# Side-chain swaps in a nanobody against a Bacillota helical site

This site posed a problem of mixed chemistry: a binder had to cover greasy side chains while satisfying the acids, amide and lysine scattered among them. The target was a nucleotidyltransferase substrate binding protein-like protein from Bacillota, or possibly one domain of it, and the binder was a nanobody (VHH). All structures and binding outcomes here were computed, not measured.

Target sequence: MNNRDFQIISKIFKEIEVVEDLIVGFNLEKFSSDERTKRAVCMTIINIGELTKSLTEDFKDAYNNIPWKSIAGMRDITAHKYQTLKVGDVWVTILNDIPKLKVQLNEILKDVLD

Starting nanobody: EVQLVESGGGQVETGGSLRLSCQASGSTFSDYGMAWFRQRPGKEREFVATITALNGRTTYGSSVKGRFTISRDNAKSTVYLQMNSLKPEDTAVYYCYAAKFLRRSWGQGTQVTVSS

This is the structural model for those sequences.
Amino acid sequence: MNNRDFQIISKIFKEIEVVEDLIVGFNLEKFSSDERTKRAVCMTIINIGELTKSLTEDFKDAYNNIPWKSIAGMRDITAHKYQTLKVGDVWVTILNDIPKLKVQLNEILKDVLD
Amino acid sequence: EVQLVESGGGQVETGGSLRLSCQASGSTFSDYGMAWFRQRPGKEREFVATITALNGRTTYGSSVKGRFTISRDNAKSTVYLQMNSLKPEDTAVYYCYAAKFLRRSWGQGTQVTVSS
């Protein structure tokens, strides 16, 4: 893994930790009514998607069990279709997809430190 | 994409129970966060329950918590909603929902009617 891809993965991991911190103690009802947190989470999702777009193709091919295209696509969905973005969709993503991605990225980071 | 087909809807008396099923096809079911939403007469579609793919963690809407249980069977590519202690206000079209990184799929819905 080249140093640039490692730095990008490390930044994505940090963005995931920001999402986790932002939603501590939240349920969907609280999340739906908290404009500050919703916007912060959406910005973090945009950052994750944007960072993913910068990964090399060789890296993405090496870890093709991770759906890089779908992850990068979150940036476009969030930035371009924000007015139609439903809070329930964001909630399912941060409960399901983000923790799964965190586990996968942690495995990559452990391999590199070998 | 994933395709979703709900079943198990019907008419039941107040206090009764019903179990909804949602069969998924067309993609790897085990990757998807699964949820149930419902649309009550004259209302917007609302969240009912979700179950994560990674560890099966469940979350419920406040109006159904303690009465409804979401579960999944990855081997059968199926998600379930067990509905107990049903009330007339639970009358709705129930929709199965799958999402992966903000890309969503909906089933066509199944009608649940709770009579008094």

Numbering runs sequentially along each chain, without an antibody scheme. Every swap was made in the binder, and each mutant was compared with the parent sequence, the best design up to that point.

## Y97I/F101V

Y97I/F101V was evaluated for its effect on binding, and the prediction was strongly unfavorable. In the binder's CDR3, Tyr97 had hydrogen-bonded to target Asp89, while Phe101 lay against target Pro67, Ser70, Ile71, Met74, Asp97 and Leu101. The mutant could not be docked reliably, perhaps because isoleucine lacks the hydroxyl and valine the ring's reach.

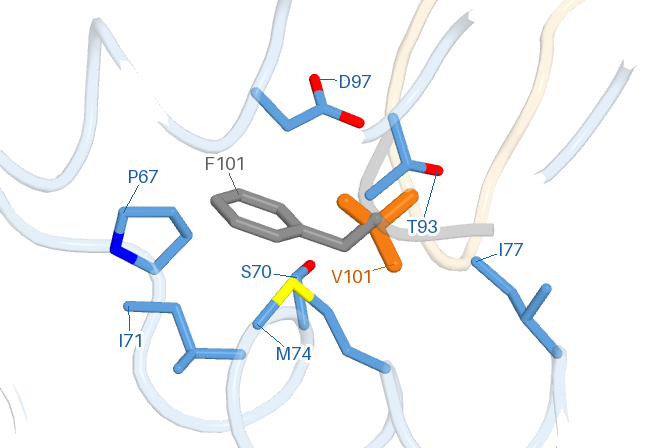
Binder F101V beside target Pro67, Ile71 and Met74, with the old side chain gray, the new one orange and target residues blue. Each close-up shows one of several predicted models, with close polar atoms joined by dashes; the text follows the consensus of the predictions, so the two can differ.

## F101V/R103G

The predicted outcome of F101V/R103G was a large loss of binding. Besides shrinking binder Phe101, it removed the CDR3 arginine that had rested on target Ile77. No dependable pose emerged, and lost packing at either position could have been responsible.

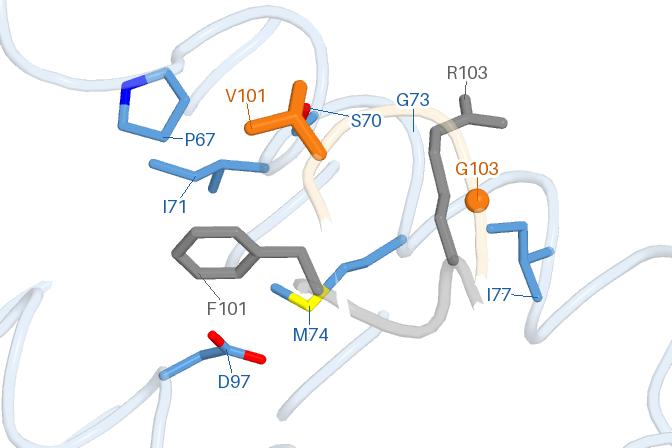
F101V/R103G laid onto the parent's pose, near target Met74 and Ile77.

## D31W/F101L

With D31W/F101L in the binder, predicted affinity fell. Binder Leu101 kept most of the phenylalanine's contacts but no longer reached target Leu101. In CDR1, Trp31 gave up aspartate's salt bridge to target Lys100, instead packing on target Pro67, Lys100 and Leu101 and making a backbone hydrogen bond to Asn96. Binder framework contacts with target Leu28 and Glu29 also disappeared, so the new contacts apparently did not repay the losses.

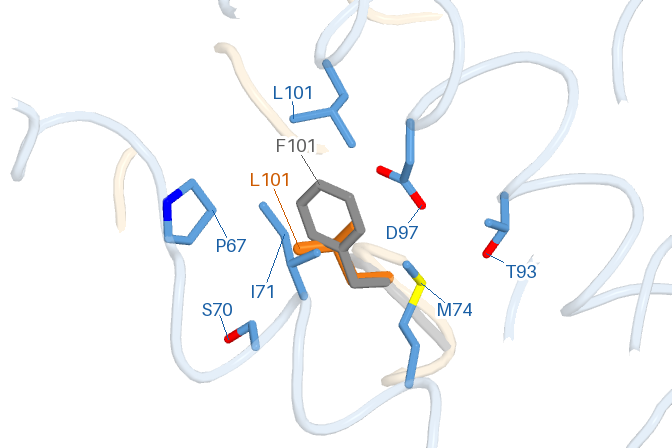
F101L among target Pro67, Ile71, Met74 and Leu101.

## L102V

L102V in the binder greatly weakened predicted binding. Leu102 of CDR3 had nestled among target Met74, Ile77, Leu85, Asp89, Val90 and Thr93, with a backbone hydrogen bond to Thr93. This swap alone left the placement uncertain, suggesting that valine was too short for the mostly greasy pocket.

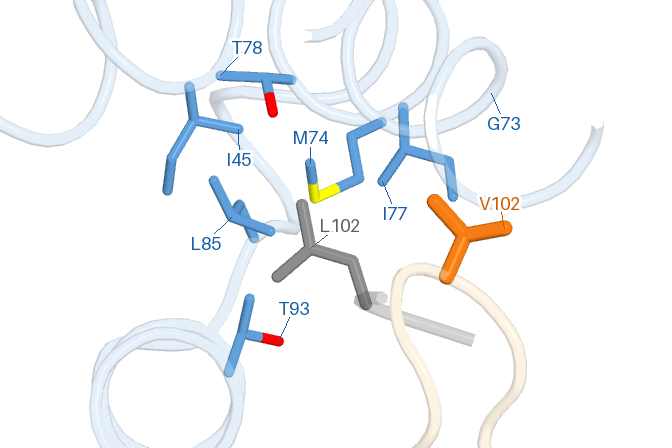
L102V laid onto the parent's pose, near target Met74, Ile77 and Thr93.

## Y32F/G33N

Due to Y32F/G33N, the modelled interaction was badly undermined. Both CDR1 residues had only grazed target Asn96, with Gly33 also brushing Val92. Such light contacts did not explain the loss of a reliable pose, though asparagine may have crowded the glycine's space.

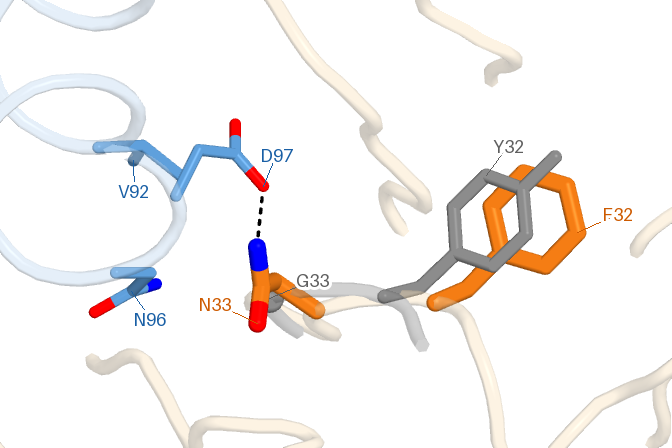
Y32F/G33N near target Val92, Asn96 and Asp97.

## L102F

The computed verdict on L102F was sharply reduced binding, with no trustworthy pose. Phenylalanine preserved the greasy character of binder position 102, but its rigid ring probably did not fit between target Met74, Ile77 and Val90. Size and shape evidently mattered in both directions.

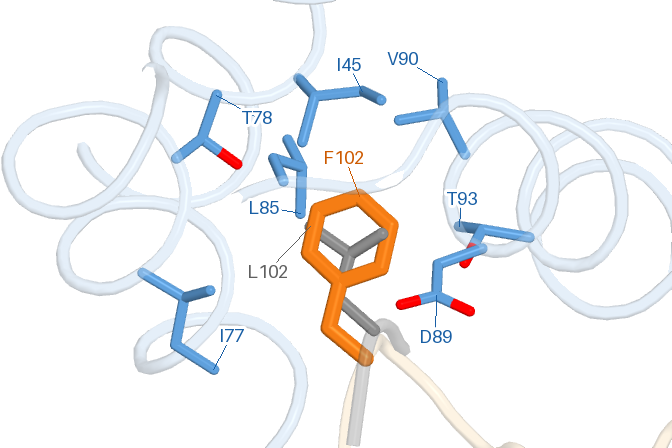
L102F beside target Ile77, Val90 and Thr93.

## Y97F/A99V

Y97F/A99V was assessed, and the predicted effect was unfavorable. Binder Phe97 still touched target Asp89 but lost the hydrogen bond to it and the packing on Val92. Binder Val99 pressed on target Val92, which alanine had only skimmed. The missing hydroxyl and the added CDR3 bulk were both plausible costs.

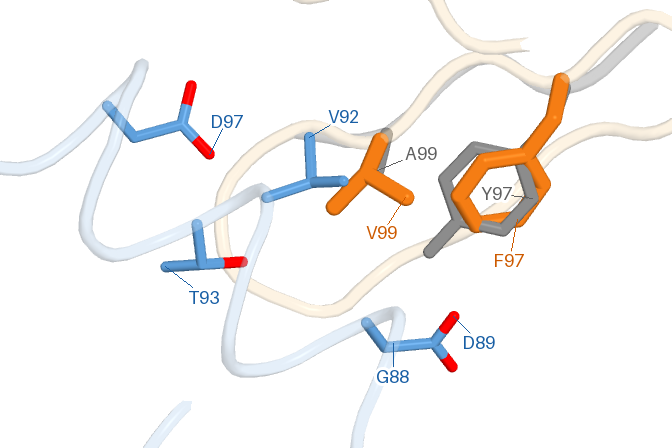
Y97F/A99V near target Asp89 and Val92.

## T50K

The outcome of T50K was a steep loss of predicted binding. Thr50 of the binder's CDR2 had sat at the edge of target Val92 and Leu95. The mutant found no convincing pose, possibly because a long, charged side chain was forced against these hydrocarbons.

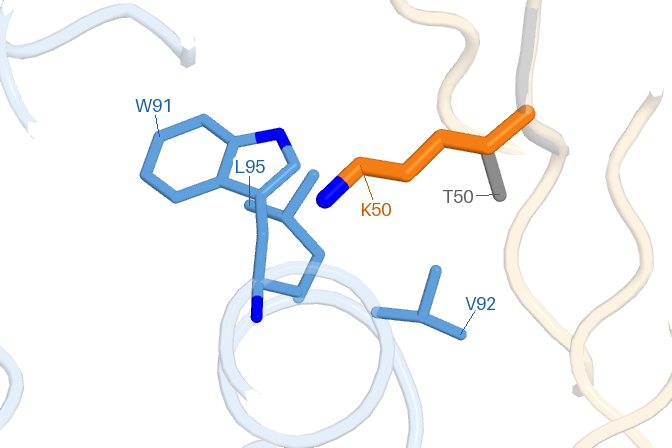
T50K laid onto the parent's pose, near target Trp91, Val92 and Leu95.

## Y97H/L102W

When Y97H/L102W went into the binder, predicted affinity dropped sharply and the pose became unreliable. Tryptophan likely overfilled the pocket around target Met74 and Val90, consistent with L102F. Histidine may also have fallen short of tyrosine's partner, target Asp89.

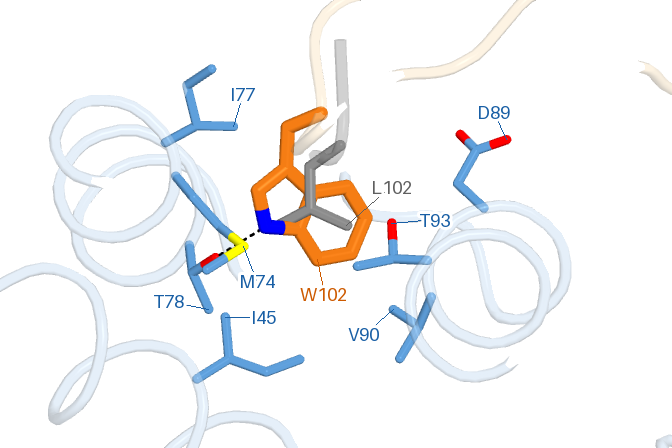
L102W beside target Met74, Ile77 and Val90.

## A53G/F101L

A53G/F101L weakened modelled binding severely, leaving no dependable pose. Binder Ala53 had made a backbone hydrogen bond to target Asn96, and glycine may have loosened that part of CDR2. Leucine at binder position 101 had docked when paired with Trp31, so it did not rule out a pose by itself.

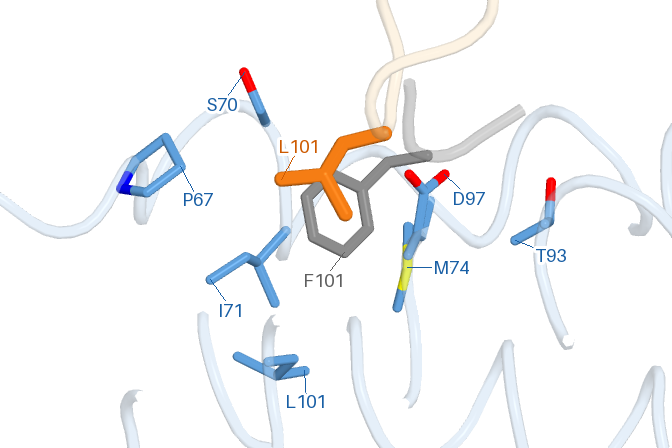
F101L near target Pro67, Ile71 and Met74.

## T52W/F101N

Due to T52W/F101N, the predicted interaction was heavily undermined, and placement was uncertain. A bulky indole replaced binder Thr52, which had packed on target Leu95 and Asn96, while a polar amide replaced the ring against target Ile71 and Met74. Either mismatch could have been enough.

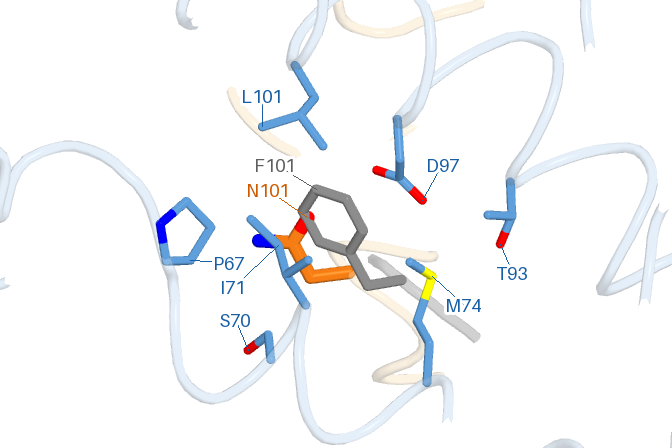
F101N laid onto the parent's pose, near target Pro67, Ile71 and Met74.

## Y32L/K100R

The verdict on Y32L/K100R was improved predicted binding, and this mutant became the parent sequence. Binder Leu32 lost tyrosine's faint touch on target Asn96, while binder Arg100 packed on target Pro67 as lysine had. The contacts did not explain the gain or assign it to either swap.

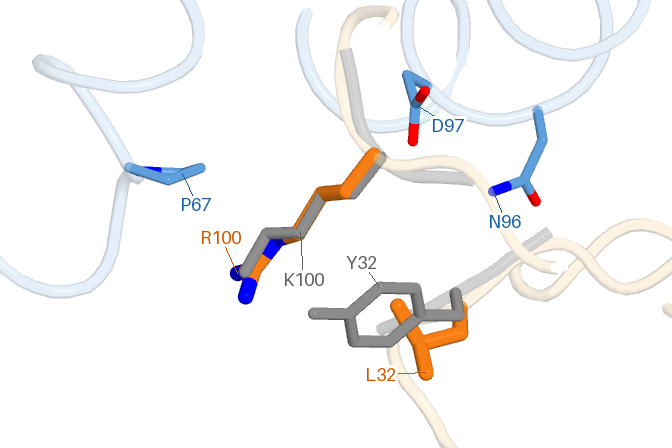
Y32L/K100R near target Pro67, Asn96 and Asp97.

## G33L/R103L

G33L/R103L was evaluated, and the computed call was strongly unfavorable. In the parent sequence, Gly33 had just brushed target Asn96, and Arg103 had grazed target Ser70 and Ile77. No reliable pose remained. Crowding at binder position 33 would fit the G33N mutant too, but neither swap was tested alone.

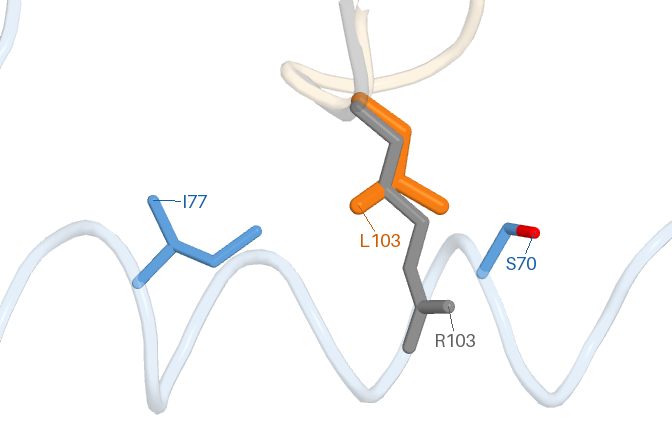
R103L beside target Ser70 and Ile77.

## T52S/L102V

The predicted outcome of T52S/L102V was a large loss of binding, without a credible pose. Serine removed a methyl from binder Thr52, which had packed on target Asn96. Valine shortened the side chain in the target's Met74 pocket and was the likelier cause, having been so costly alone.

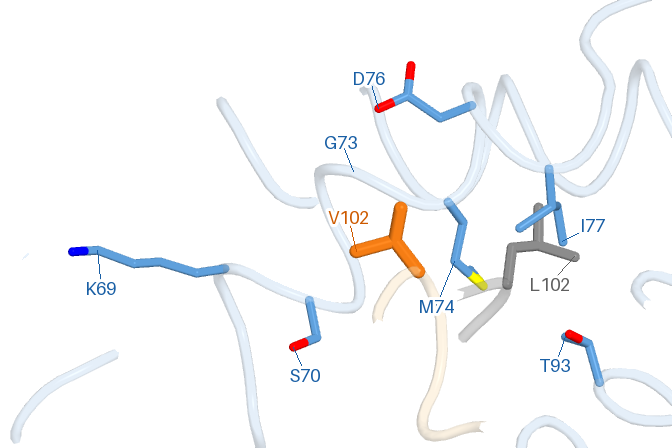
L102V near target Met74, Ile77 and Thr93.

## A53S/A99G

With A53S/A99G in the binder, predicted affinity rose, and both swaps joined the parent sequence. Binder Ala53 had by then lacked any steady contact, whereas Ser53 hydrogen-bonded to target Asn96 and Lys100 and added a backbone bond to Asn96. Binder Gly99 remained marginal, and Thr52 regained target Leu95. The hydroxyl seemed well suited to these polar partners, although glycine may have contributed.

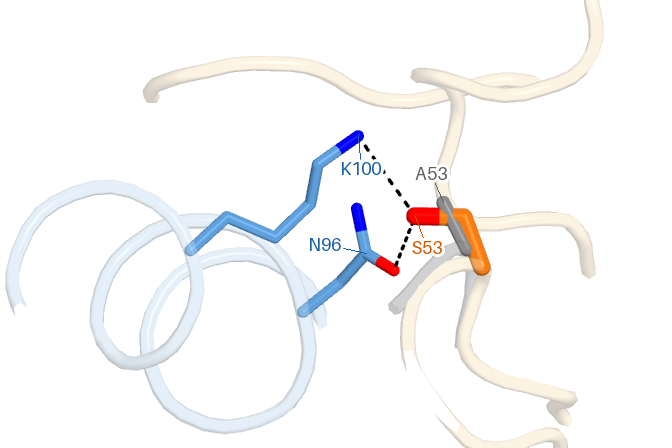
A53S beside target Asn96 and Lys100.

## D31P/L102I

D31P/L102I in the binder greatly weakened predicted binding and left the pose in doubt. Proline removed binder Asp31's salt bridge to target Lys100 and may have disturbed its backbone bonds to Asn96 and Lys100. Isoleucine kept leucine's size but branches nearer the backbone, possibly a poor shape for the target's Met74 pocket.

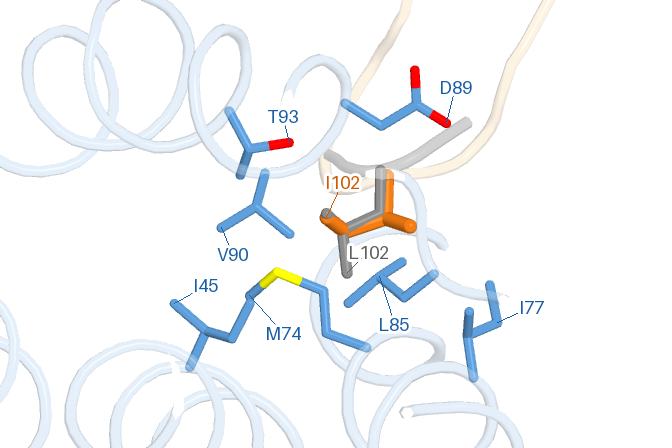
L102I among target Met74, Ile77 and Val90.

## T52S/R57V

After T52S/R57V, the modelled interaction was essentially undisturbed, and the parent sequence was kept. Binder Ser52 only skimmed target Asn96, where threonine had packed on both it and Leu95. Binder Ser53 lost its bonds to Asn96, but Thr50 gained one, perhaps compensating. Neither arginine nor valine at CDR2 position 57 held a steady contact.

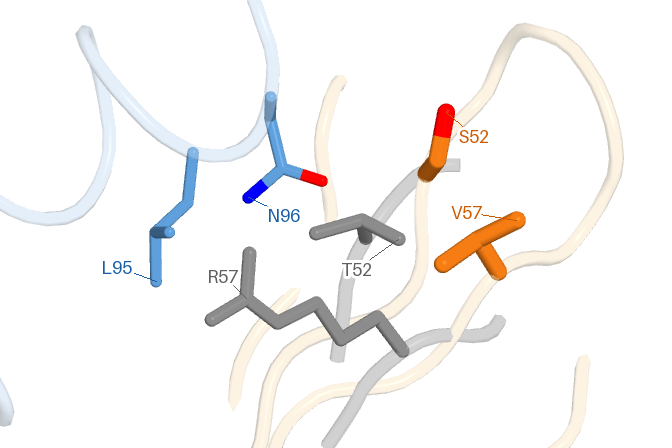
T52S/R57V near target Leu95 and Asn96.

## R104S

The computed verdict on R104S was improved binding, and it was carried into the parent sequence. The CDR3 salt bridge to target Asp89 became a serine hydrogen bond, while binder Leu102 stopped packing on target Leu85 and Asp89. The contacts alone did not account for the gain; a short side chain may have been less costly to hold in place.

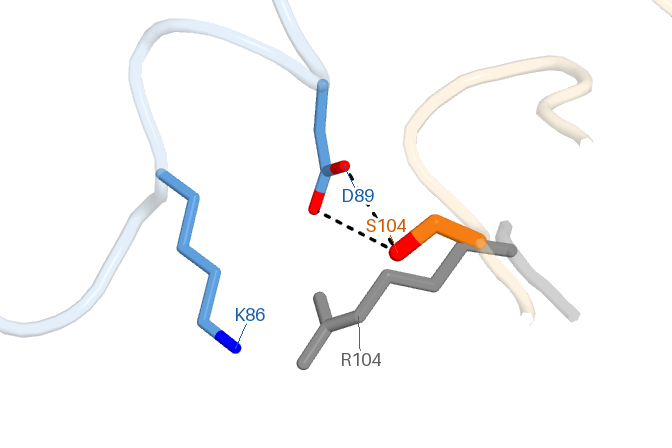
R104S near target Lys86 and Asp89.

## L54S/R100E

L54S/R100E was evaluated, and the prediction was unfavorable. Ser54 in CDR2 still packed on target Lys100, as leucine had. Binder Glu100 only grazed target Pro67, on which arginine had packed, and came near target Ser70 and Asp97. Repulsion from that aspartate was plausible, though the smaller serine may have shared the cost.

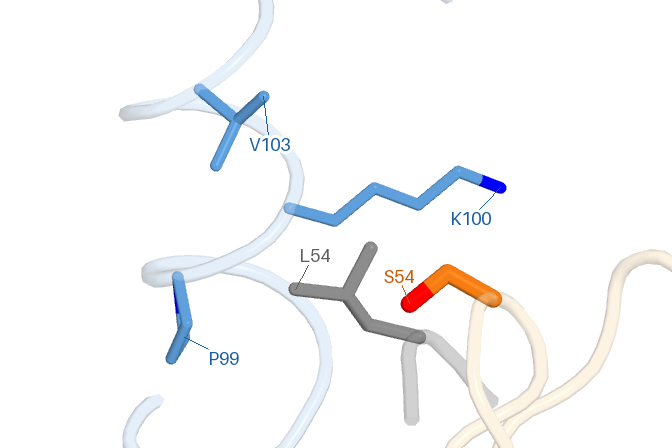
L54S near target Pro99, Lys100 and Val103.

## The resulting design

The best design carried Y32L/A53S/A99G/K100R/R104S. It was predicted to bind far better than the starting nanobody, with a confidently modelled interface.

Final sequence: EVQLVESGGGQVETGGSLRLSCQASGSTFSDLGMAWFRQRPGKEREFVATITSLNGRTTYGSSVKGRFTISRDNAKSTVYLQMNSLKPEDTAVYYCYAGRFLRSSWGQGTQVTVSS

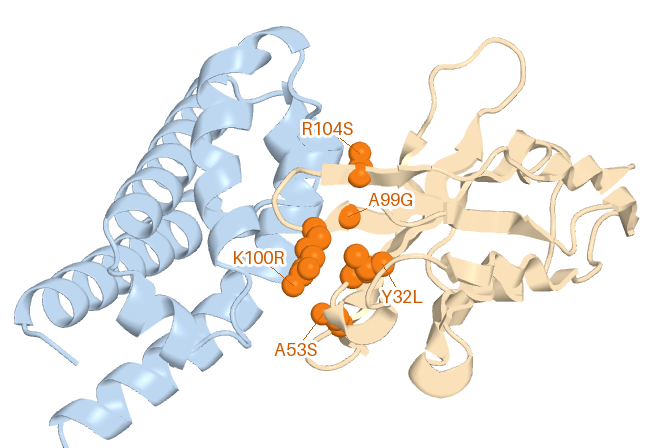
The final complex, with the target pale blue, the binder pale orange and side chains that differ from the start as orange spheres.

## What the target wanted

The predictions favored a hydrophobic CDR3 core, with binder Phe101 spread over target Pro67, Ile71 and Met74, and binder Leu102 among target Met74, Ile77, Val90 and Thr93. Their backbones bonded to target Asp97 and Thr93, respectively. Every mutant altering either residue fared worse, though only valine and phenylalanine at 102 were tested alone.

Around that core, they favored hydroxyls, with binder Tyr97 and Ser104 facing target Asp89 and binder Ser53 facing target Asn96. Binder Asp31 supplied an acid for target Lys100, and binder Arg100 a long basic side chain over target Pro67.

The predictions argued against resizing binder Leu102 or placing lysine at 50. More tentatively, since these came from paired swaps, they disfavored a smaller or polar residue at binder position 101, added bulk at 33 or 99, and an acid at 100.